Designing a nanobody against a Synechococcales cAMP phosphodiesterase

A lone phenylalanine is the only aromatic residue in this largely helical site, where it lies among aliphatic side chains, glutamines and glycines. The target is a cAMP phosphodiesterase from Synechococcales, possibly just one domain of it, and the binder is a 118-residue nanobody. Nothing here rests on a binding measurement; every structure and effect is a prediction.

Target sequence: MRWFGWVVAAPMALGLSSAVQAQQAQKEPATDQQLFLYQGMGANVTCNLVLQGVPFTKAFPAAVNMVSGAIAFGHDSTIIQSGKPVKLDPQQLQNGAAIGIAGSVSNSCGKEFKGADKTEIDKLTAQIKQSIQAAPKP

Starting nanobody: QVQLVESGGGLVQPGGSLRLSCVDSRSNLRLYIKNWYRQAPGKERELVAALYQGGGTDYADSVKGRFTISRDNAKNTVYLQMRDLKPEDTAVYYCNLMDAWLLEATPWGQGTQVTVSS

Modelled complex:
């Protein structure tokens, strides 16, 4: 018996399927479209909570944690920057989520904030501006 | 590397207007904080305006109500509309893009000179 060819075909196909499934199970870096989506979701939940009477000081940190958590657990804290994956530390995750959400809120429901909510978004915006000013020069 | 080219500066009388442009050779302006800075002679470079991904804006107190930052995604261009210009607005104006997550900005370009004098 020189050949048993019909015995080996199925294992080769299964091996290929396993490699594809393993690659699909790996966490991928967050794309720019995903980051924009997460930011928009964070701004939306912030706005809806404040509309329902939740103080901005409670709604905003919760939205920041939601977005930073999505990146941390969904993407192994990794984003694409200039075509390359970059792993973010917890503070960078918080800061980037905060900046993105604040930018969207201030352009939307934040225009209608009053009282303490207006004071807090104005304070946050001032802190973000200071961080942009203080960022390392190239 | 991102290449930014500032233009639209010039000599203008007090009370005049200018519109600065900053062209990005890449297509993804919506993914960055867009900033305008200025540097007057003998002074440090200062942030003048910021435009966030979600469309939120921020301005230096000295230019609020007079300057407007905007963008045109189709042209990959960031604008600074300057109105009611004053001699203290005289500076070289620079744009850059900043990644909000890393707080890393593009290198400075040549800038564009704005001179406000009678």
């Amino acid at each position: 018996m020189r050949w048993f060819g019909w015995v080996v075909a199925a294992p080769m196909a299964l091996g290929l399927s396993s490699a594809v499934q393993a690659q699909q199970a790996q966490k991928e870096p967050a794309t720019d479209q995903q980051l924009f989506l997460y930011q928009g979701m964070g701004a939306n939940v912030t706005c809806n909570l404040v509309l329902q009477g939740v103080p901005f000081t409670k709604a905003f940190p919760a939205a920041v944690n939601m977005v930073s958590g999505a990146i941390a657990f969904g993407h192994d804290s990794t984003i694409i920057q200039s075509g390359k994956p970059v792993k973010l530390d917890p503070q960078q995750l918080q800061n980037g989520a905060a900046i993105g959400i604040a930018g969207s809120v201030s352009n939307s429901c934040g225009k209608e904030f009053k009282g303490a909510d207006k004071t807090e978004i104005d304070k946050l915006t001032a802190q973000i501006k200071q961080s942009i000013q203080a960022a390392p020069k190239p | 590397q991102v290449q930014l080219v500032e233009s639209g500066g010039g000599l203008v009388q007090p009370g005049g207007s200018l519109r600065l442009s900053c062209v990005d050779s890449r297509s993804n302006l919506r993914l960055y904080i867009k900033n305008w800075y200025r540097q007057a002679p003998g002074k440090e470079r200062e942030l003048v305006a910021a435009l966030y991904q979600g469309g939120g804006t921020d301005y230096a107190d000295s230019v609020k109500g007079r300057f407007t930052i905007s963008r045109d995604n189709a042209k990959n261009t960031v604008y600074l509309q300057m109105r009611d210009l004053k001699p203290e607005d005289t500076a070289v104006y620079y744009c850059n893009l900043m990644d909000a997550w890393l707080l890393e900005a593009t290198p400075w370009g040549q800038g564009t000179q704005v001179t406000v004098s009678s």

Residues are numbered sequentially along each chain, without an antibody numbering scheme. Every mutation is in the nanobody, and each trial is built on and compared with the current lead, the best design up to that point.

Trial 1. What does Q53P do in CDR2? Result: It is predicted to improve binding greatly and joins the current lead. The glutamine only grazes the target's F36 and Q39, and the proline lies lightly against the target's Q39, I99, G100, G103 and S104. Elsewhere, the nanobody's L31 gains packing on the target's F36. Such light contacts hardly explain so large a gain, but proline may hold the loop in a shape that suits the helix.

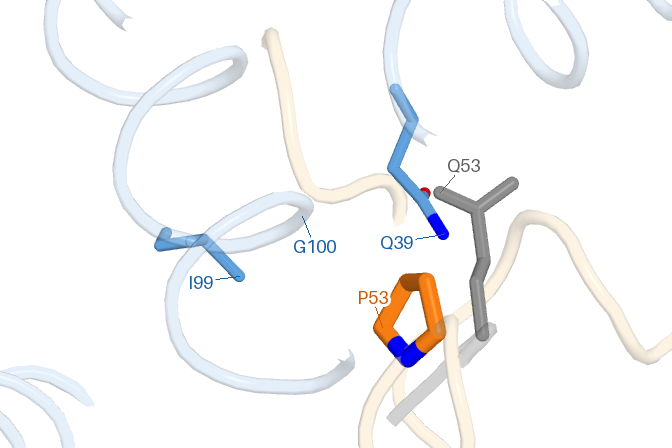
Q53P beside the target's Q39, I99 and G100, with the old side chain in gray, the new one in orange and target residues in blue. Here and below, any dashes link polar atoms that lie close in one sampled model; the description keeps to bonds found in a majority of the models.

Trial 2. How does L103I, in CDR3, fare? Result: The calculation disfavors it. Either side chain just brushes the target's I99, and the nanobody even gains hydrogen bonds to the target's D32 and Q81. The contacts do not explain the setback; branching next to the backbone may suit this loop poorly.

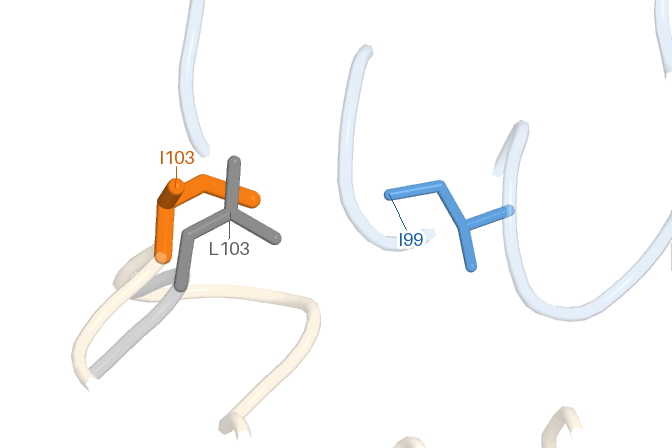
L103I with the target's I99.

Trial 3. What happens with D58N in CDR2 and L103V in CDR3? Result: The pair is predicted to impair binding. N58 keeps the aspartate's packing on the target's K129 and adds a hydrogen bond to the backbone of its T125. V103 remains peripheral, while the nanobody's W108 loses its hold on the target's P136. Neither mutation is isolated, though valine shares the branching of the isoleucine in trial 2.

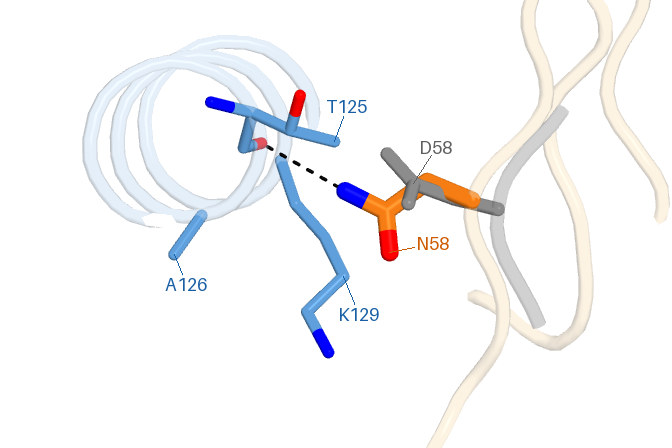
D58N with the target's T125, A126 and K129.

Trial 4. Does R30L in CDR1 make a difference? Result: It is predicted to be harmless but no help, so the current lead stays. Arginine and leucine both rest on the target's F36. The ring probably needs only some hydrocarbon to lie against, which either side chain supplies.

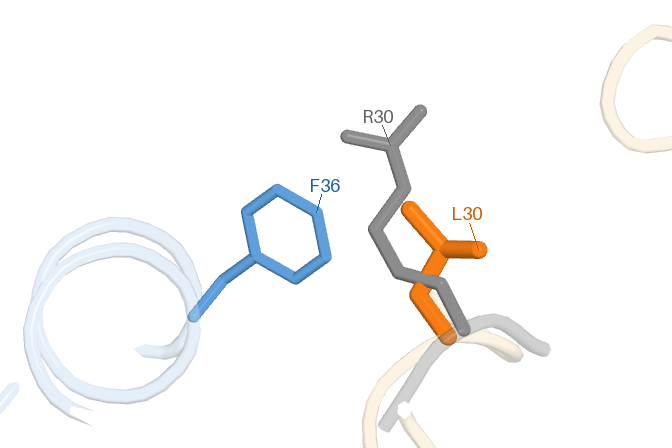
R30L with the target's F36.

Trial 5. What comes of G56P in CDR2 with L102G in CDR3? Result: Together they are predicted to be very harmful. P56 packs on the target's G103 and N107 but has no amide hydrogen and loses the glycine's backbone hydrogen bond to G103. G102 gives up the leucine's packing on the target's Q81, V86 and L88. A constrained CDR2, an uncovered hydrophobic patch or both could be responsible.

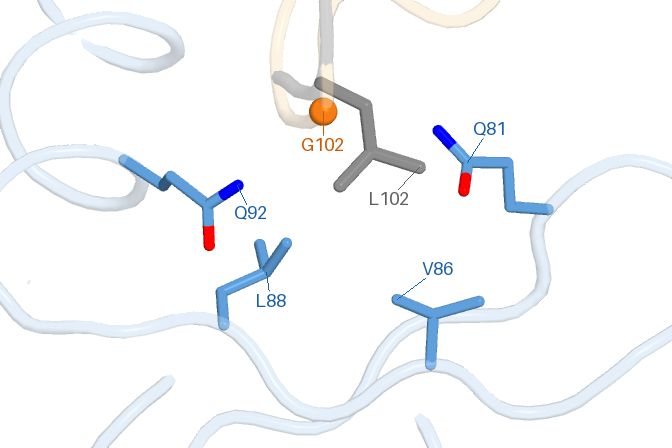
L102G with the target's Q81, V86, L88 and Q92.

Trial 6. What is the effect of I33L in CDR1? Result: Predicted binding is about the same, and the mutation is dropped. Isoleucine spans the target's I99 and I132, whereas leucine keeps only I99. The nanobody's Y52 also leaves the target's I132, but gains packing on its G103 and a hydrogen bond to its T125 backbone. These exchanges appear to balance.

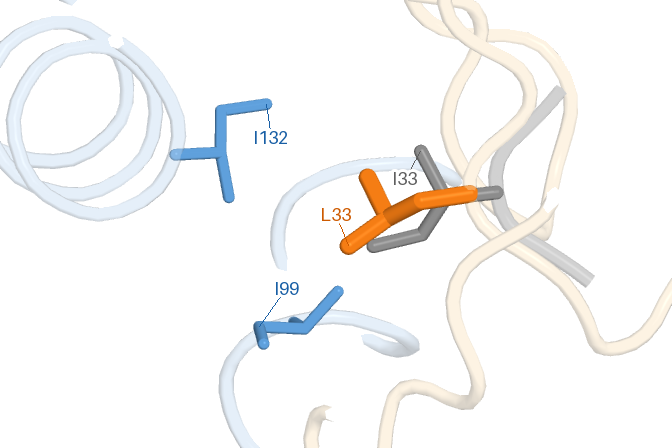
I33L with the target's I99 and I132.

Trial 7. How does CDR2 respond to Y52M? Result: The calculation has no clear preference, and the current lead is unchanged. Tyrosine lies on the target's I128 and I132; methionine keeps I128 and trades I132 for G103. A flexible nonpolar chain seems able to stand in for the ring on this greasy surface.

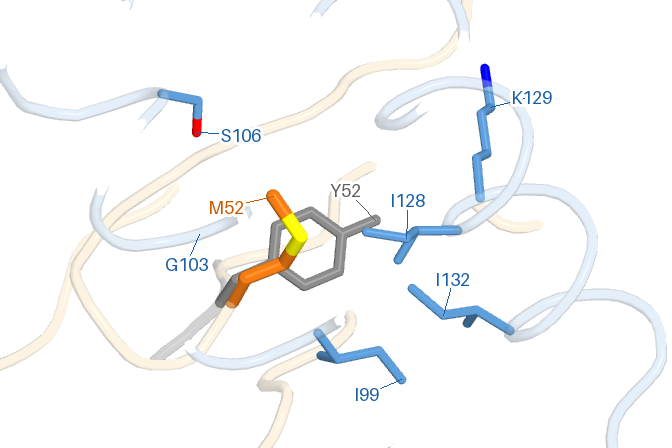
Y52M with the target's I99, G103, S106, I128, K129 and I132.

Trial 8. What about Y52W and G56A, both in CDR2? Result: The pair is predicted to be neutral and is not kept. W52 extends the tyrosine's footprint to the target's G103, T125 and K129, and A56 preserves the backbone hydrogen bond to G103. However, the framework's Y37 and L47 lose their contacts with the target's I132, which may offset the wider coverage.

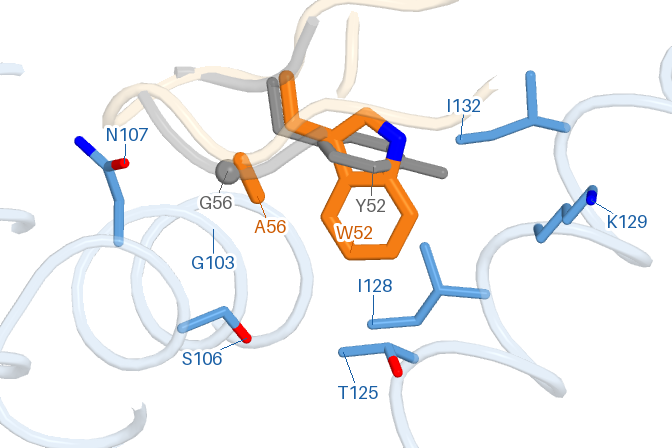
Y52W and G56A with the target's G103, S106, N107, T125, I128, K129 and I132.

Trial 9. Where do Y52F and D58I, again in CDR2, leave the design? Result: It is predicted to bind much as before, so neither is adopted. F52 keeps the target's I128 and I132 and adds its I99 and G103. I58 packs on the target's T125, I128 and K129, while the nanobody's D61 forms a salt bridge with that lysine. The hydroxyl at 52 and the charge at 58 look dispensable, at least in this combination.

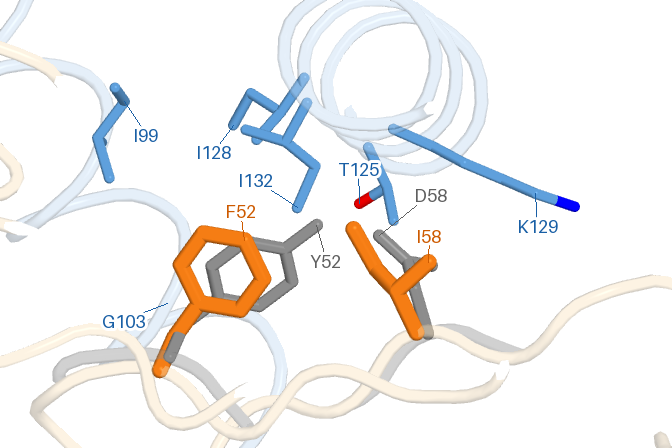
Y52F and D58I with the target's I99, G103, T125, I128, K129 and I132.

Trial 10. What follows from L31N in CDR1? Result: The calculation neither favors nor disfavors it, and leucine stays. Packing on the target's D32 and F36 gives way to a hydrogen bond with the D32 backbone, and the nanobody's Y32 gains one to the target's Q81. This part of the site apparently accepts polar contacts in place of nonpolar ones.

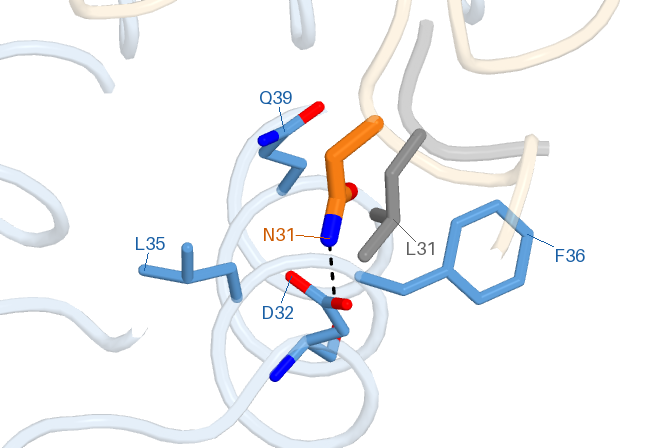
L31N with the target's D32, L35, F36 and Q39.

Trial 11. How do R30W in CDR1 and G55L in CDR2 fare? Result: They are predicted to be harmless, with no gain to carry forward. W30 sits on the target's F36 as arginine does. Where glycine makes little contact, L55 packs on the target's A102, G103, T125 and I128. The nanobody shifts its pose, gaining hydrogen bonds to the target's Q133 but losing framework contacts with its I132, apparently an even trade.

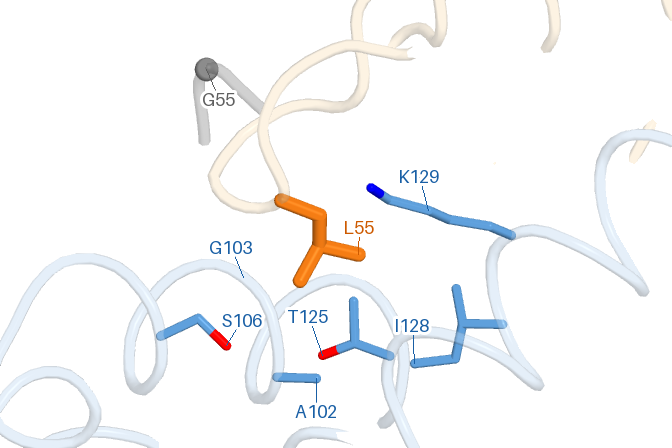
G55L with the target's A102, G103, S106, T125, I128 and K129, the old binder laid onto the new pose.

Trial 12. What do N28Q in CDR1 and G55W in CDR2 do? Result: The calculation strongly disfavors them. Q28 packs on the target's D32, which asparagine only skims, and W55 covers the target's A102, G103, N107 and I128. The nanobody's G54 loses its backbone hydrogen bond to the target's N107, and framework contacts with the target's I132 also go. The bulky indole may crowd the loop, although its effect is not isolated.

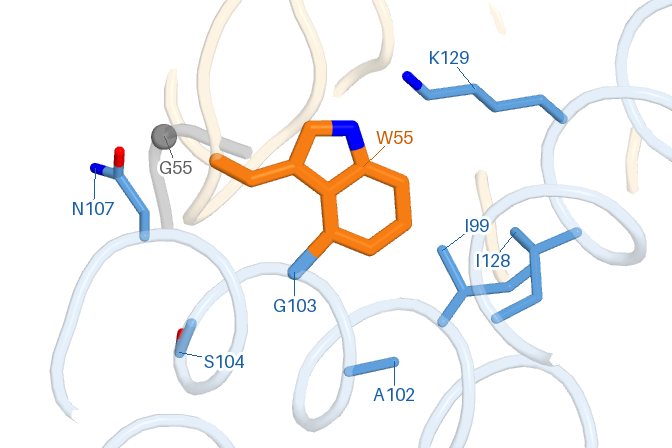
G55W with the target's I99, A102, G103, S104, N107, I128 and K129.

Trial 13. Does D99M in CDR3 change anything? Result: Little change in binding is predicted, and the current lead stands. Methionine packs on the target's Q81 just as aspartate does, and the nanobody's L102 picks up the target's I79. Contact with this strand seems not to require a negative charge.

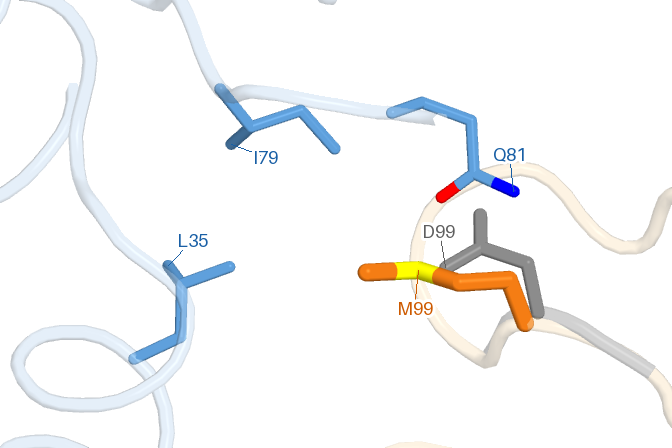
D99M with the target's L35, I79 and Q81.

Trial 14. What is the outcome of G56L in CDR2 with W101Y in CDR3? Result: The pair is predicted to be helpful, and both mutations enter the current lead. L56 trades the glycine's backbone hydrogen bond for packing on the target's G103, T125 and K129. Y101 occupies the tryptophan's pocket, keeping the target's I71, L88, L93, G96 and A97 while releasing its L35 and I79. Added nonpolar coverage by CDR2 or an easier fit for the smaller ring could explain the gain; neither mutation is tested alone.

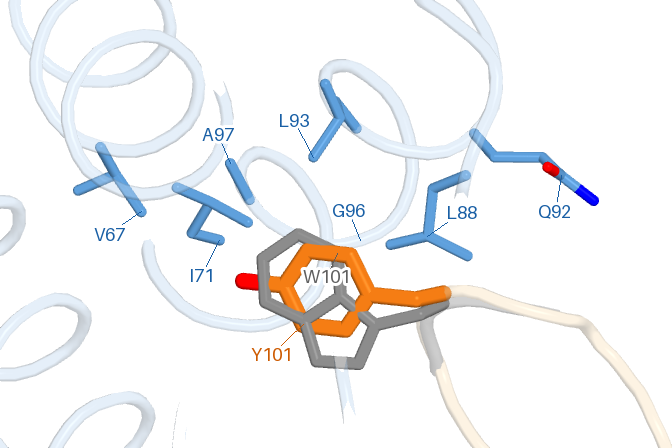
W101Y with the target's V67, I71, L88, Q92, L93, G96 and A97.

Trial 15. How does the design take G55E in CDR2 and T106Y in CDR3? Result: These mutations are predicted to impair binding. E55 barely reaches the target's N107, and Y106 only brushes the target's Q81, S82 and P138, so neither adds firm contact. The contacts leave the decline unexplained, though losing glycine's backbone freedom is one possibility.

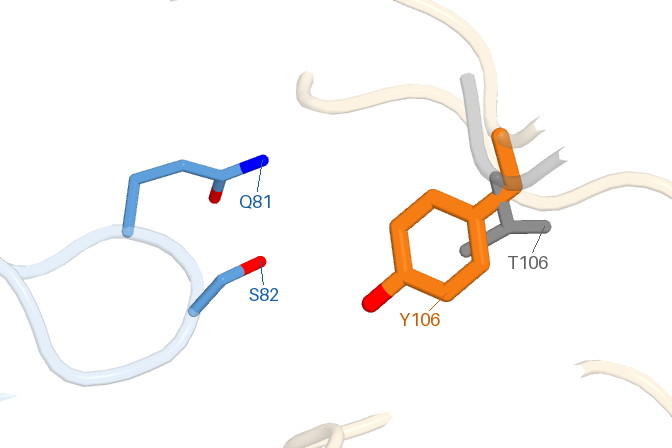
T106Y with the target's Q81 and S82.

Trial 16. What happens with P53A in CDR2? Result: The mutation is predicted to be harmful. In the current lead, proline packs on the target's I99, whereas alanine merely grazes its Q39. The neighboring Y52 also loses the target's I128. Together with trial 1, this suggests that the proline ring provides both a compact nonpolar contact and a useful loop shape.

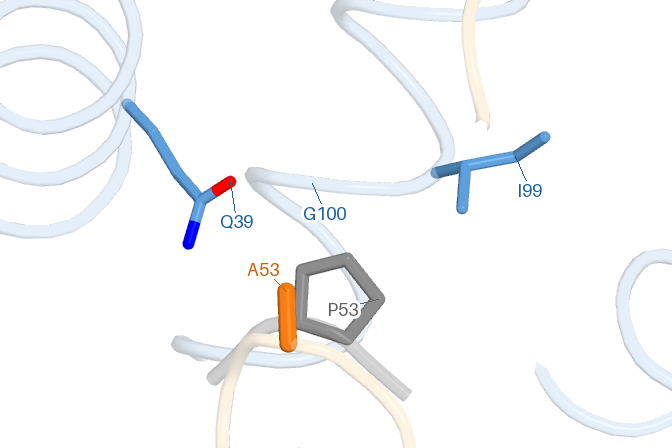
P53A with the target's Q39, I99 and G100.

Trial 17. What do L56H in CDR2 and D99Y in CDR3 bring? Result: The calculation rates them about level with the current lead, which is retained. H56 keeps the target's G103 and T125, gives up its K129, restores the backbone hydrogen bond to G103 and forms another with its S106. Y99 adds the target's I79 to the existing Q81 contact. These gains may make up for the lost packing, which includes that of Y52 on the target's K129 and I132.

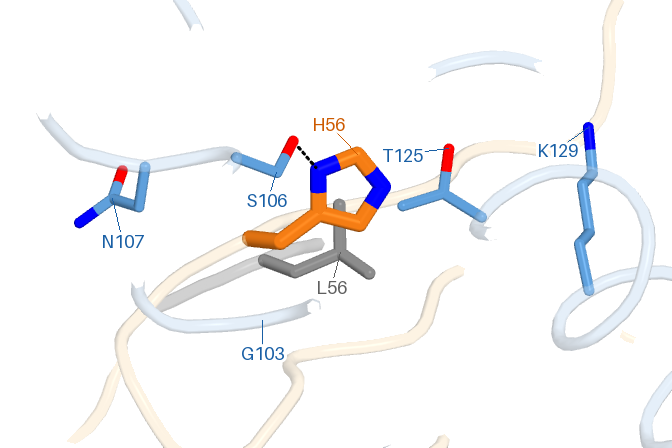
L56H with the target's G103, S106, N107, T125 and K129.

Trial 18. How do P53H and L56T, both in CDR2, turn out? Result: They are predicted to impair binding severely. H53 still packs on the target's I99, but T56 has no lasting contact to replace the leucine's, and Y52 loses the target's I128. Losing proline's constraint and leucine's reach could each contribute.

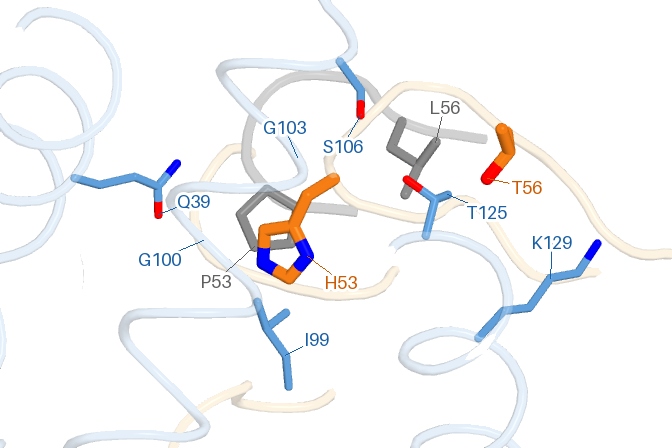
P53H and L56T with the target's Q39, I99, G100, G103, S106, T125 and K129.

The best design overall comes from trial 14 and carries Q53P, G56L and W101Y. It is predicted to bind far better than the starting nanobody, with a confidently modelled interface.

Final nanobody: QVQLVESGGGLVQPGGSLRLSCVDSRSNLRLYIKNWYRQAPGKERELVAALYPGGLTDYADSVKGRFTISRDNAKNTVYLQMRDLKPEDTAVYYCNLMDAYLLEATPWGQGTQVTVSS

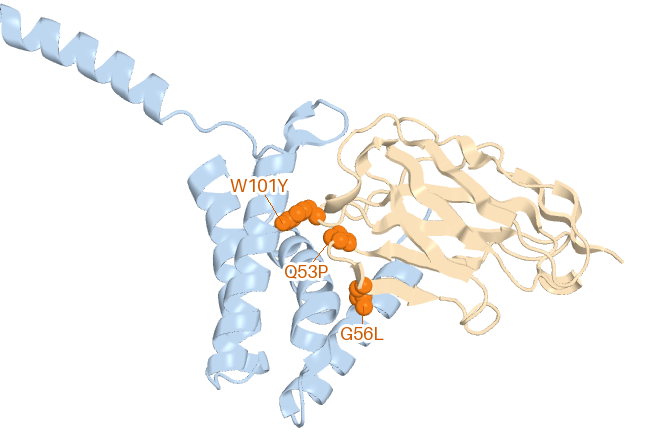
The whole final complex, with the target in pale blue, the nanobody in pale orange and side chains that differ from the start as orange spheres.

What does this target want from a binder? The predictions favor a closely fitting, mostly nonpolar CDR2 against the helices bearing the target's I99, G103, I128 and I132. Proline at 53 is the clearest preference. Position 52 accepts several large hydrophobic side chains, G54 offers its backbone to the target's N107, and position 56 suits a leucine reaching the target's T125 and K129, with histidine comparable in the pairing tried.

In CDR3, the favored design places an aromatic ring at 101 in the pocket lined by the target's I71, L88, L93, G96 and A97, with tyrosine supported only alongside L56. A leucine at 102 covers the target's V86 and L88. Nanobody positions 30, 31, 33 and 99 look tolerant, though none of their substitutions brings a clear predicted gain.

The predictions argue against replacing P53 and against isoleucine at 103. With less certainty, because each comes paired with another mutation, they also disfavor tryptophan or glutamate at 55, proline or threonine at 56, glycine at 102 and valine at 103. Extra bulk or more contacts alone do not reliably improve predicted binding; side chains that cover the hydrophobic patches while leaving the loops well seated appear to do best.